# A helical minibinder against a DUF3775 protein

The target is a DUF3775 domain-containing protein from Sphingomonadales: MDRRSILASLLAFDRPLPELNDALDGLEWSDEPVETLRRTHIAAVVRRFAAATLTAGEVEAWASLVESREDLGFEPRHEEAIADALFDLGNPDLQGALHEIVDDLLEALEG

The starting binder has 86 residues: SRERLLREILELIEEIRGFYRANERIIRREGGSALRRAKRALEKAGYLEIFAREVARGDTSPAETFRKVRAKVNFDLAMLRRRLAR

Co-folded model of the target and the binder:
Amino acid sequence: MDRRSILASLLAFDRPLPELNDALDGLEWSDEPVETLRRTHIAAVVRRFAAATLTAGEVEAWASLVESREDLGFEPRHEEAIADALFDLGNPDLQGALHEIVDDLLEALEG
Amino acid sequence: SRERLLREILELIEEIRGFYRANERIIRREGGSALRRAKRALEKAGYLEIFAREVARGDTSPAETFRKVRAKVNFDLAMLRRRLAR
């Protein structure tokens, strides 16, 4: 399974985190950006939380896993909004519980 | 103890800021992901200052959150060191 396909699956969050972690662990370290994290990827995850198909813990773990990658690019001209959103999702102890910030996150990502 | 917690928080703040000062030119030249990761670590140092003030006043309630933030900072610095070493 190639790196691009694994990263695309990570960004879509279309598999359980244990499966994503296992696939990523099989990759050599790389800092070459071969997939692009976009605002739509993050907004989709936030909406799945709002729809109760993802837990806050799953969202936090996903955001942390995405942030840990050195082989993802950020959507051009939206890098700061993406970085801020990942920080908020990955650090609820610092930024507030996810259910309290959903509307602000979606506004920042899509406004 | 409160004294140990405070010392550990202050040491982590200095580790973050000392690392950035020592590597600022390289981090800025690399830009992109390296610069973003460094900025995330520096942002966490700001929260650690708040924790240090609370602990200095006798409030040890930040201890658990500090341990979580420390783990994330340690990861950030490790990735930066790896990136800068190549």
């Amino acid at each position: 399974m190639d790196r691009r396909s694994i990263l695309a699956s990570l960004l879509a969050f279309d598999r359980p985190l244990p499966e994503l972690n296992d696939a990523l662990d099989g990759l050599e370290w790389s800092d070459e950006p071969v997939e692009t994290l976009r605002r739509t990827h993050i907004a989709a995850v936030v909406r799945r939380f709002a729809a109760a198909t993802l837990t806050a813990g799953e969202v936090e773990a996903w955001a942390s896993l995405v942030e840990s990658r050195e082989d993802l690019g950020f959507e051009p001209r939206h890098e700061e909004a993406i970085a801020d959103a990942l920080f908020d999702l990955g650090n609820p102890d610092l930024q507030g519980a996810l259910h309290e910030i959903v509307d602000d996150l979606l506004e920042a990502l899509e406004g | 103890s409160r004294e140990r917690l405070l010392r550990e928080i202050l040491e982590l703040i200095e580790e973050i800021r000392g690392f950035y000062r020592a590597n600022e030119r390289i981090i800025r030249r690399e830009g992109g992901s390296a610069l973003r990761r460094a900025k995330r670590a520096l942002e966490k140092a700001g929260y650690l200052e708040i924790f240090a003030r609370e602990v200095a006043r006798g409030d040890t309630s930040p201890a658990e959150t500090f341990r979580k933030v420390r783990a994330k900072v340690n990861f950030d610095l490790a990735m930066l060191r790896r990136r800068l070493a190549r």

The target site combines an exposed hydrophobic patch, Phe87 and Leu94, with many acidic residues, including Asp31, Glu67, Glu70, Asp84, Asp88 and Asp93. The binder meets it with helices 2 and 3. Below, residues belong to the binder unless assigned to the target. All structures and binding outcomes here come from computation, not experiment.

## The face of helices 2 and 3

The mutant p.Arg36Lys/p.Arg37Gly/p.Phe75Met/p.Arg82Lys is predicted to destabilize the complex greatly. In the parent sequence, Arg36, Phe75 and Arg82 rest against target Phe74, Ser68 and Trp29, respectively, and Arg37 pairs with target Glu70. The mutant cannot be placed reliably, so no single substitution can be blamed.

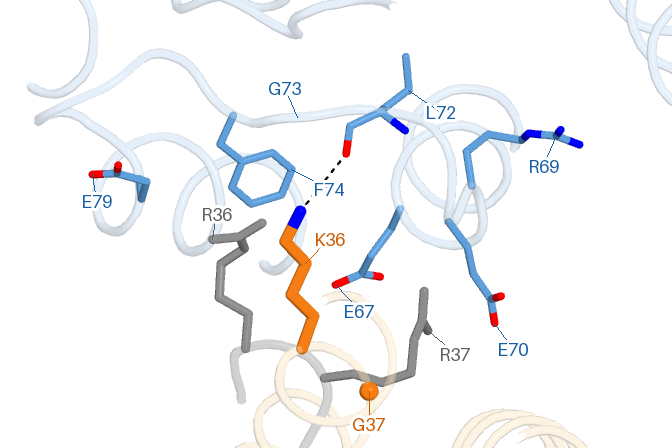
Substitutions p.Arg36Lys/p.Arg37Gly near target Glu67, Glu70 and Phe74, with old side chains gray, new ones orange and target residues blue. The close-ups each come from a single predicted structure, whose polar contacts are dashed; the description keeps to bonds found in a majority of the models.

With p.Lys72Arg, the modelled interaction gets weaker. Arginine keeps lysine's hydrogen bond to the backbone of target Gly90, reaches target Asn91 and adds salt bridges to target Glu60 and Asp93. These gains do not explain the result, and lysine stays.

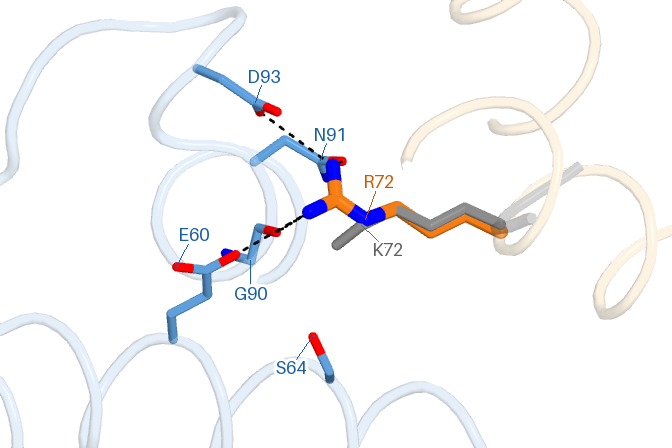
The p.Lys72Arg substitution beside target Glu60, Gly90, Asn91 and Asp93.

The substitution p.Lys44Tyr, in helix 2, is predicted to boost binding greatly. Lysine touches only target Phe87, whereas tyrosine lies against target Phe87, Asn91 and Leu94 and hydrogen-bonds to that asparagine. Its ring probably shields the hydrophobic patch from water while its hydroxyl suits the polar edge. Tyr44 joins the parent sequence.

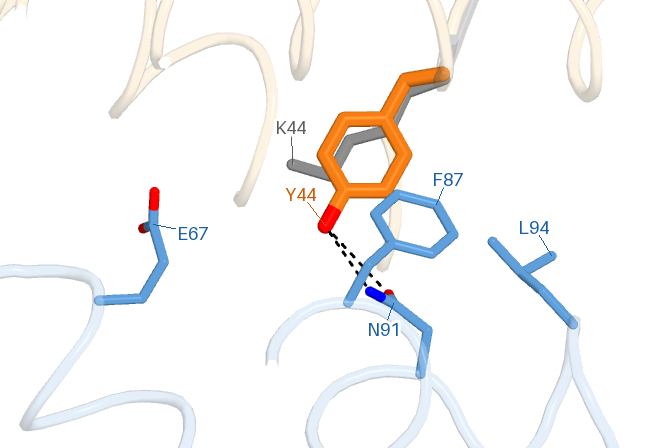
The p.Lys44Tyr substitution with target Phe87, Asn91 and Leu94.

The combination p.Arg36Ala/p.Arg37Pro/p.Lys68Arg/p.Lys72Gln is computed to be highly unfavorable. It alters residues that contact target Phe74, Glu70, Asp93 and Gly90, and no dependable binding geometry emerges. Reduced positive charge may contribute, as may proline, which lacks the backbone hydrogen-bond donor that a helix uses.

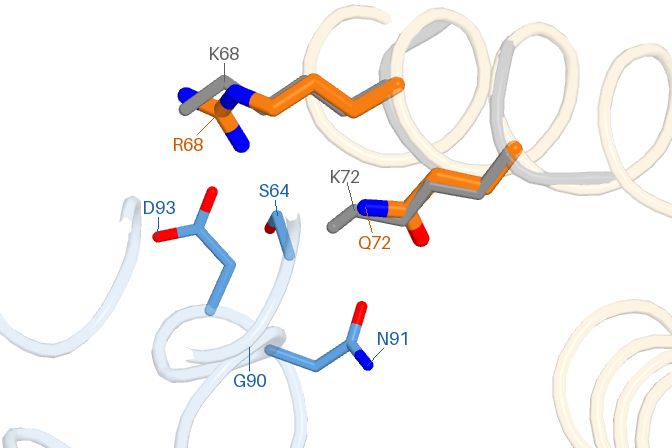
Substitutions p.Lys68Arg/p.Lys72Gln, overlaid on the parent's pose, near target Gly90, Asn91 and Asp93.

Predicted binding falls sharply for p.Arg40Asn/p.Tyr47Met/p.Lys72Asn/p.Arg86Asn. In the parent, Arg40 and Arg86 form salt bridges with target Glu67 and Asp31, Tyr47 covers the hydrophobic patch, and Lys72 bonds to target Gly90. The mutant's placement is too uncertain to show what replaces these contacts.

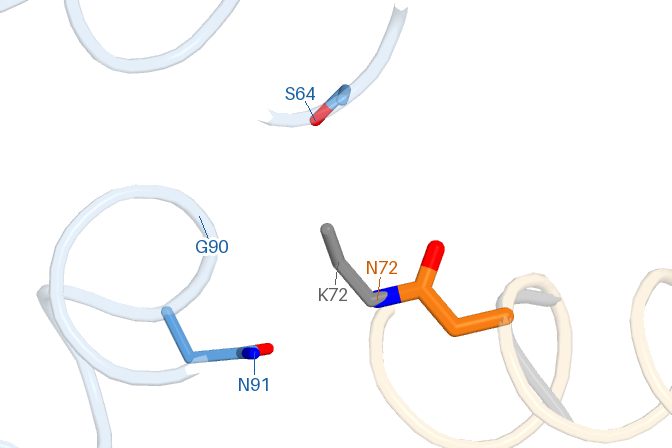
The p.Lys72Asn substitution, overlaid on the parent's pose, with target Ser64, Gly90 and Asn91.

## The acidic rim and outlying binder positions

The mutant p.Glu14Ala/p.Ile16Val/p.Arg25Ala/p.Glu43Arg is predicted to stabilize the complex and becomes the parent sequence. Glu43, in helix 2, holds a negative charge near target Asp84; arginine forms a salt bridge there and still touches target Phe87. Turning repulsion into attraction is the likely benefit, although the helix 1 substitutions, which make no lasting target contact, could contribute indirectly.

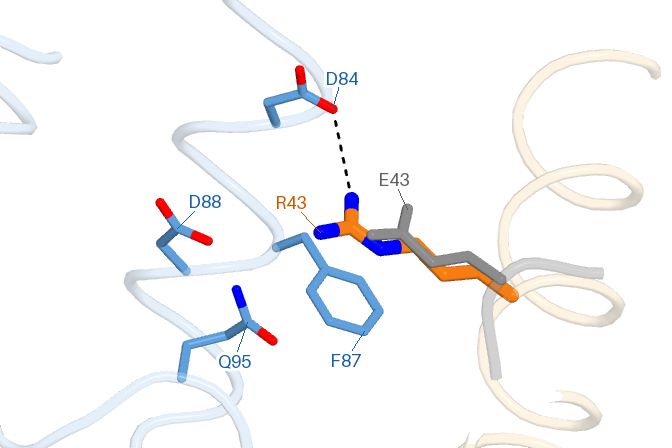
The p.Glu43Arg substitution beside target Asp84, Phe87 and Asp88.

With p.Ser33Trp/p.Arg37His/p.Arg40Gln/p.Arg43Tyr, all in helix 2, the modelled interaction gets much weaker. Each new side chain touches the target, but the replaced arginines' salt bridges to target Glu70, Glu67 and Asp84 disappear. Largely neutral residues may collectively be a poor match for this acidic surface.

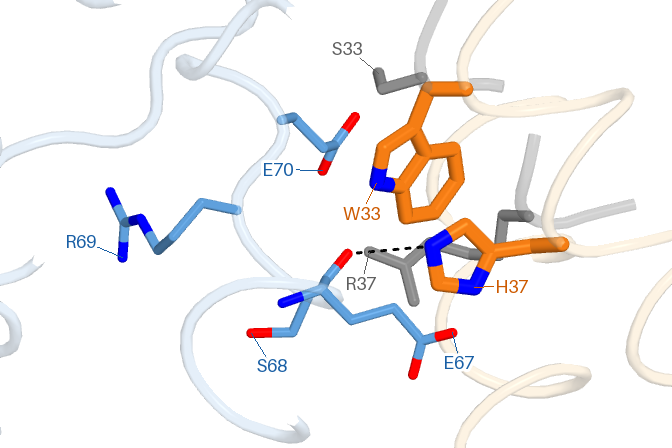
Substitutions p.Ser33Trp/p.Arg37His near target Glu67, Ser68 and Glu70.

The substitution p.Pro62Val is computed to be roughly neutral. Neither side chain at this helix 3 position consistently reaches the target, and proline is retained.

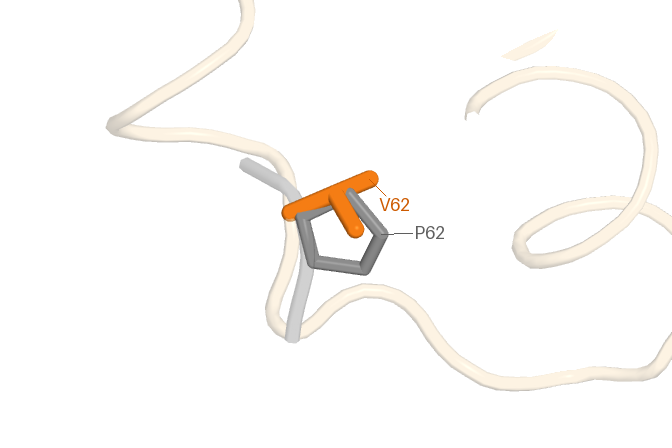
The p.Pro62Val substitution, with no target residue near enough to draw.

The mutant p.Arg36Trp/p.Arg37Phe/p.Arg43Trp/p.Lys72Ala is predicted to diminish binding severely. It removes the charges paired with target Glu70 and Asp84, along with side chains bonded to the target backbone at Leu72 and Gly90. No trustworthy complex results, suggesting that aromatic bulk does not compensate here.

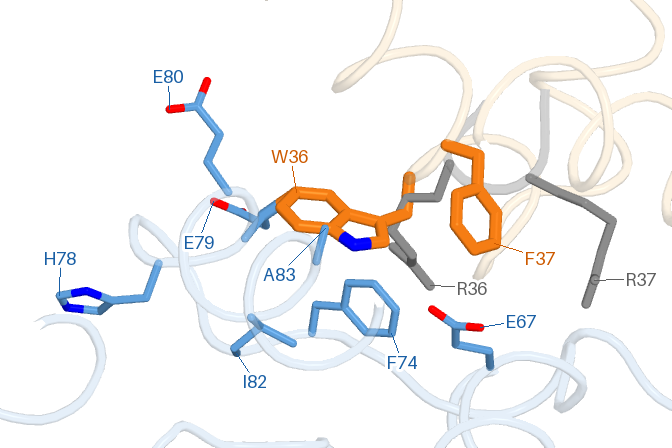
Substitutions p.Arg36Trp/p.Arg37Phe with target Glu67, Phe74 and Glu80.

For p.Ser1Gly, predicted binding is essentially unchanged. This terminal position has no persistent target contact with either residue, and the parent keeps serine.

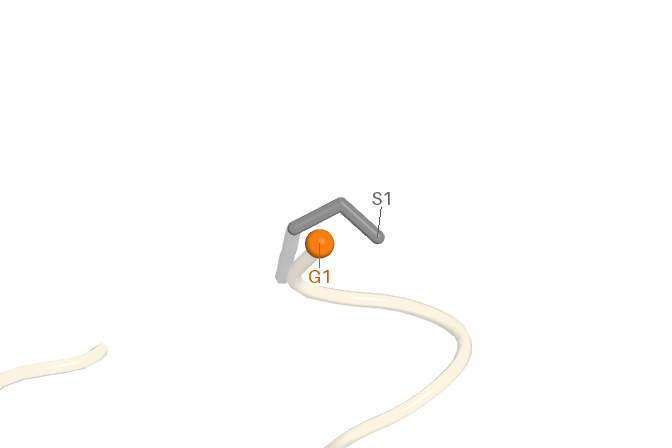
The p.Ser1Gly substitution, with no target residue in drawing range.

The combination p.Ile26Ala/p.Ser33Ala/p.Arg37Ala/p.Arg86Val is computed to be favorable and is carried forward. Ala33 still touches target Glu70 but loses serine's hydrogen bond. Ala37 gives up arginine's bonds to target Glu67, Ser68 and Glu70, Val86 leaves target Trp29, and position 26 remains outside the interface.

Elsewhere, Arg82 gains a salt bridge to target Glu70, Arg43 pairs with target Asp88 and Lys72 bonds to target Ser64, while Arg40 loses its bridge to target Glu67. Small, helix-favoring alanines may let the binder settle differently, though no substitution is tested alone.

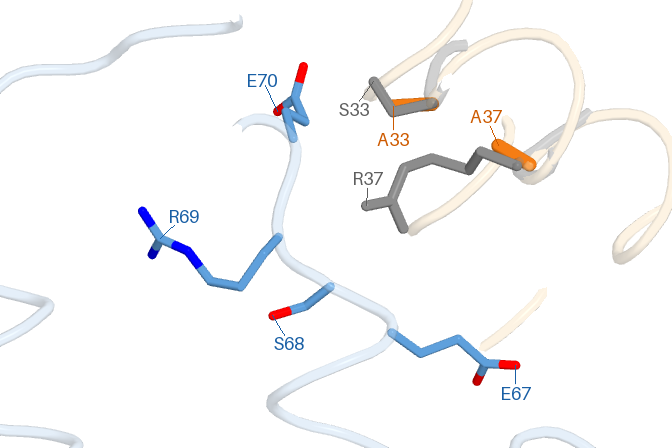
Substitutions p.Ser33Ala/p.Arg37Ala opposite target Glu67, Ser68 and Glu70.

## Around the hydrophobic patch

The mutant p.Lys39Glu/p.Arg43Leu/p.Tyr47Phe/p.Arg83Asp is predicted to destabilize the complex strongly. The binder adopts a different pose, in which none of these positions keeps a stable contact. Their salt bridges to target Glu80, Asp84, Asp88, Asp31 and Glu70 vanish, as do Tyr47's packing and its hydrogen bond to target Gln95. Repulsion of the new carboxylates plausibly contributes.

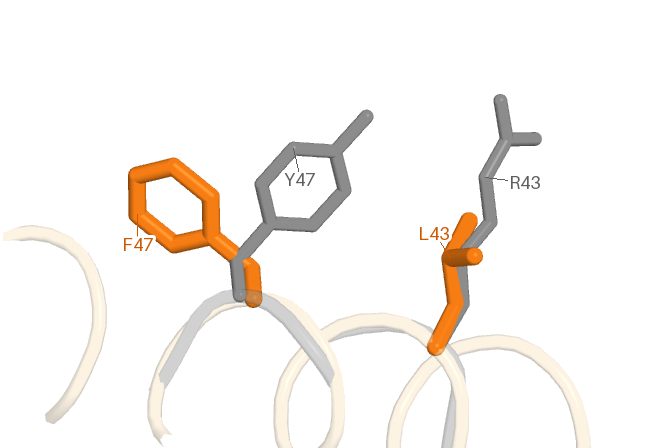
Substitutions p.Arg43Leu/p.Tyr47Phe, with the parent overlaid on the new pose and no target residue close enough to draw.

On its own, p.Tyr44Arg is predicted to diminish binding. Arginine keeps the contact with target Phe87 and the hydrogen bond to target Asn91, and adds a salt bridge to target Glu67, but no longer lies against target Asn91 or Leu94. With both lysine and arginine trailing tyrosine, covering the patch seems to matter more here than positive charge.

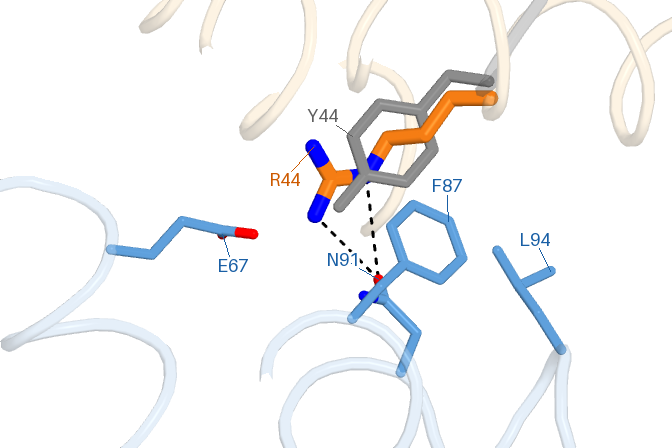
The p.Tyr44Arg substitution among target Glu67, Phe87, Asn91 and Leu94.

With p.Ala33Leu/p.Tyr47Arg/p.Lys72Gln/p.Arg82Lys, the modelled interaction gets far weaker. Leu33 and Arg47 retain their predecessors' partners. However, Gln72 loses hold of target Ser64, Gly90 and Asn91, and Lys82 of target Trp29 and Glu70. These losses may matter, as may placing a charge over the hydrophobic patch.

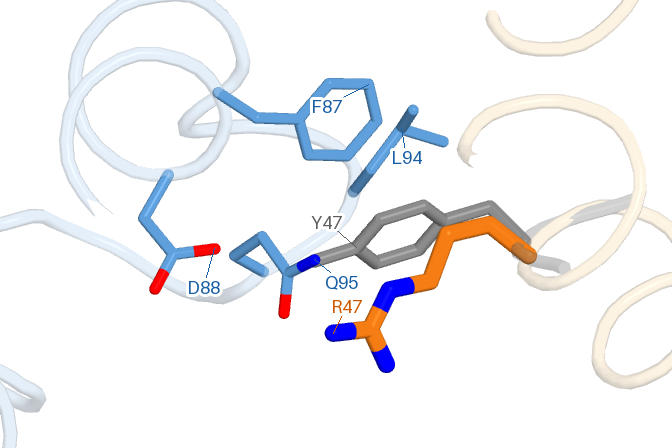
The p.Tyr47Arg substitution near target Phe87, Leu94 and Gln95, with the parent overlaid on the new pose.

## Along target Glu67 to Phe74

The mutant p.Ala14Arg/p.Val16Ile/p.Ala33Ser/p.Ala37Arg is computed to be unfavorable. Positions 14 and 16 stay out of contact. Ser33 and Arg37 again bond to target Glu70, but Lys72 loses its bond to target Ser64 and Phe75 leaves target Ser68. This fits the idea that small residues at 33 and 37 help helix 3 seat itself.

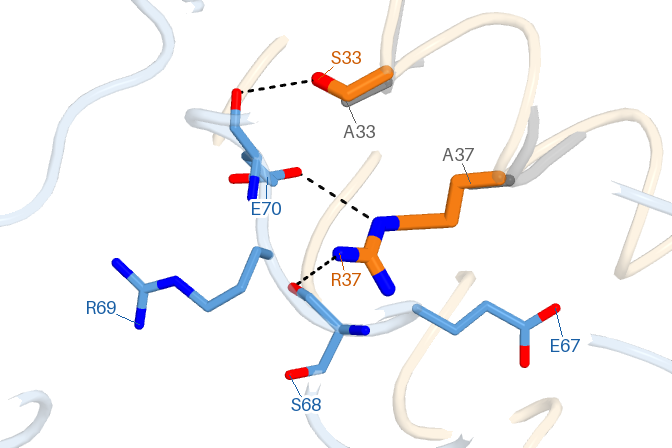
Substitutions p.Ala33Ser/p.Ala37Arg beside target Glu67, Ser68 and Glu70.

For p.Ala33Gly/p.Arg36Lys/p.Arg40Lys/p.Phe75His, predicted binding drops steeply. Gly33 loses contact with target Glu70, Lys36 lacks arginine's bond to the backbone of target Leu72, and Lys40 no longer touches target Phe87. New hydrogen bonds, including those from His75 to target Ser68 and Glu70, apparently do not compensate. Since lysine preserves charge, arginine's flat guanidinium group may matter; glycine could also loosen the helix.

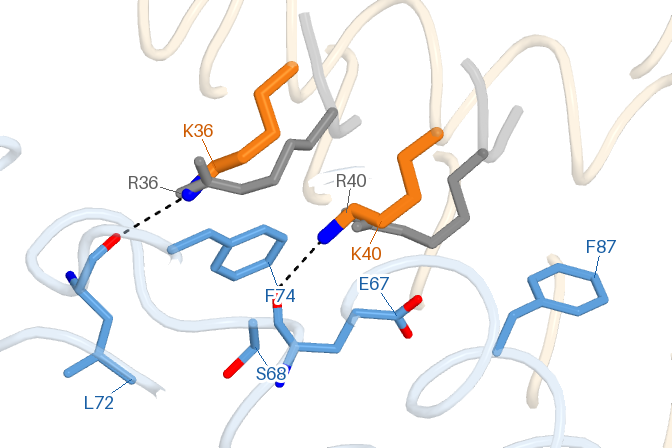
Substitutions p.Arg36Lys/p.Arg40Lys with target Glu67, Leu72, Phe74 and Phe87.

## The whole interface

The best design carries p.Glu14Ala/p.Ile16Val/p.Arg25Ala/p.Ile26Ala/p.Ser33Ala/p.Arg37Ala/p.Glu43Arg/p.Lys44Tyr/p.Arg86Val. It is predicted to bind far better than the starting binder, with a confidently modelled interface.

Its sequence is: SRERLLREILELIAEVRGFYRANEAAIRREGGAALRAAKRALRYAGYLEIFAREVARGDTSPAETFRKVRAKVNFDLAMLRRRLAV

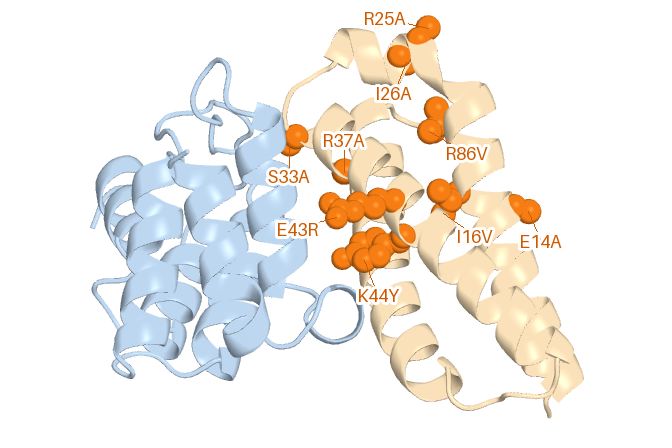
The final complex, with the target pale blue, the binder pale orange and side chains that differ from the start as orange spheres.

The predictions favor aromatic cover for target Phe87 and Leu94. Tyrosine at 44 has the clearest support, with Tyr47, Phe51 and Val69 also meeting the patch. Nearby, position 72 prefers lysine to arginine.

Around this center, they favor positive side chains facing target carboxylates: Lys39, Arg43, Lys68, Arg82 and Arg83. They also favor arginines at 36 and 40, phenylalanine at 75 and alanines at 33 and 37, although all these preferences rest on combined substitutions.

The models argue against acidic residues facing the acidic rim, wholesale replacement of interface arginines, and probably glycine or proline in helix 2. An added salt bridge does not by itself ensure stronger predicted binding, so each is best weighed against the packing it displaces.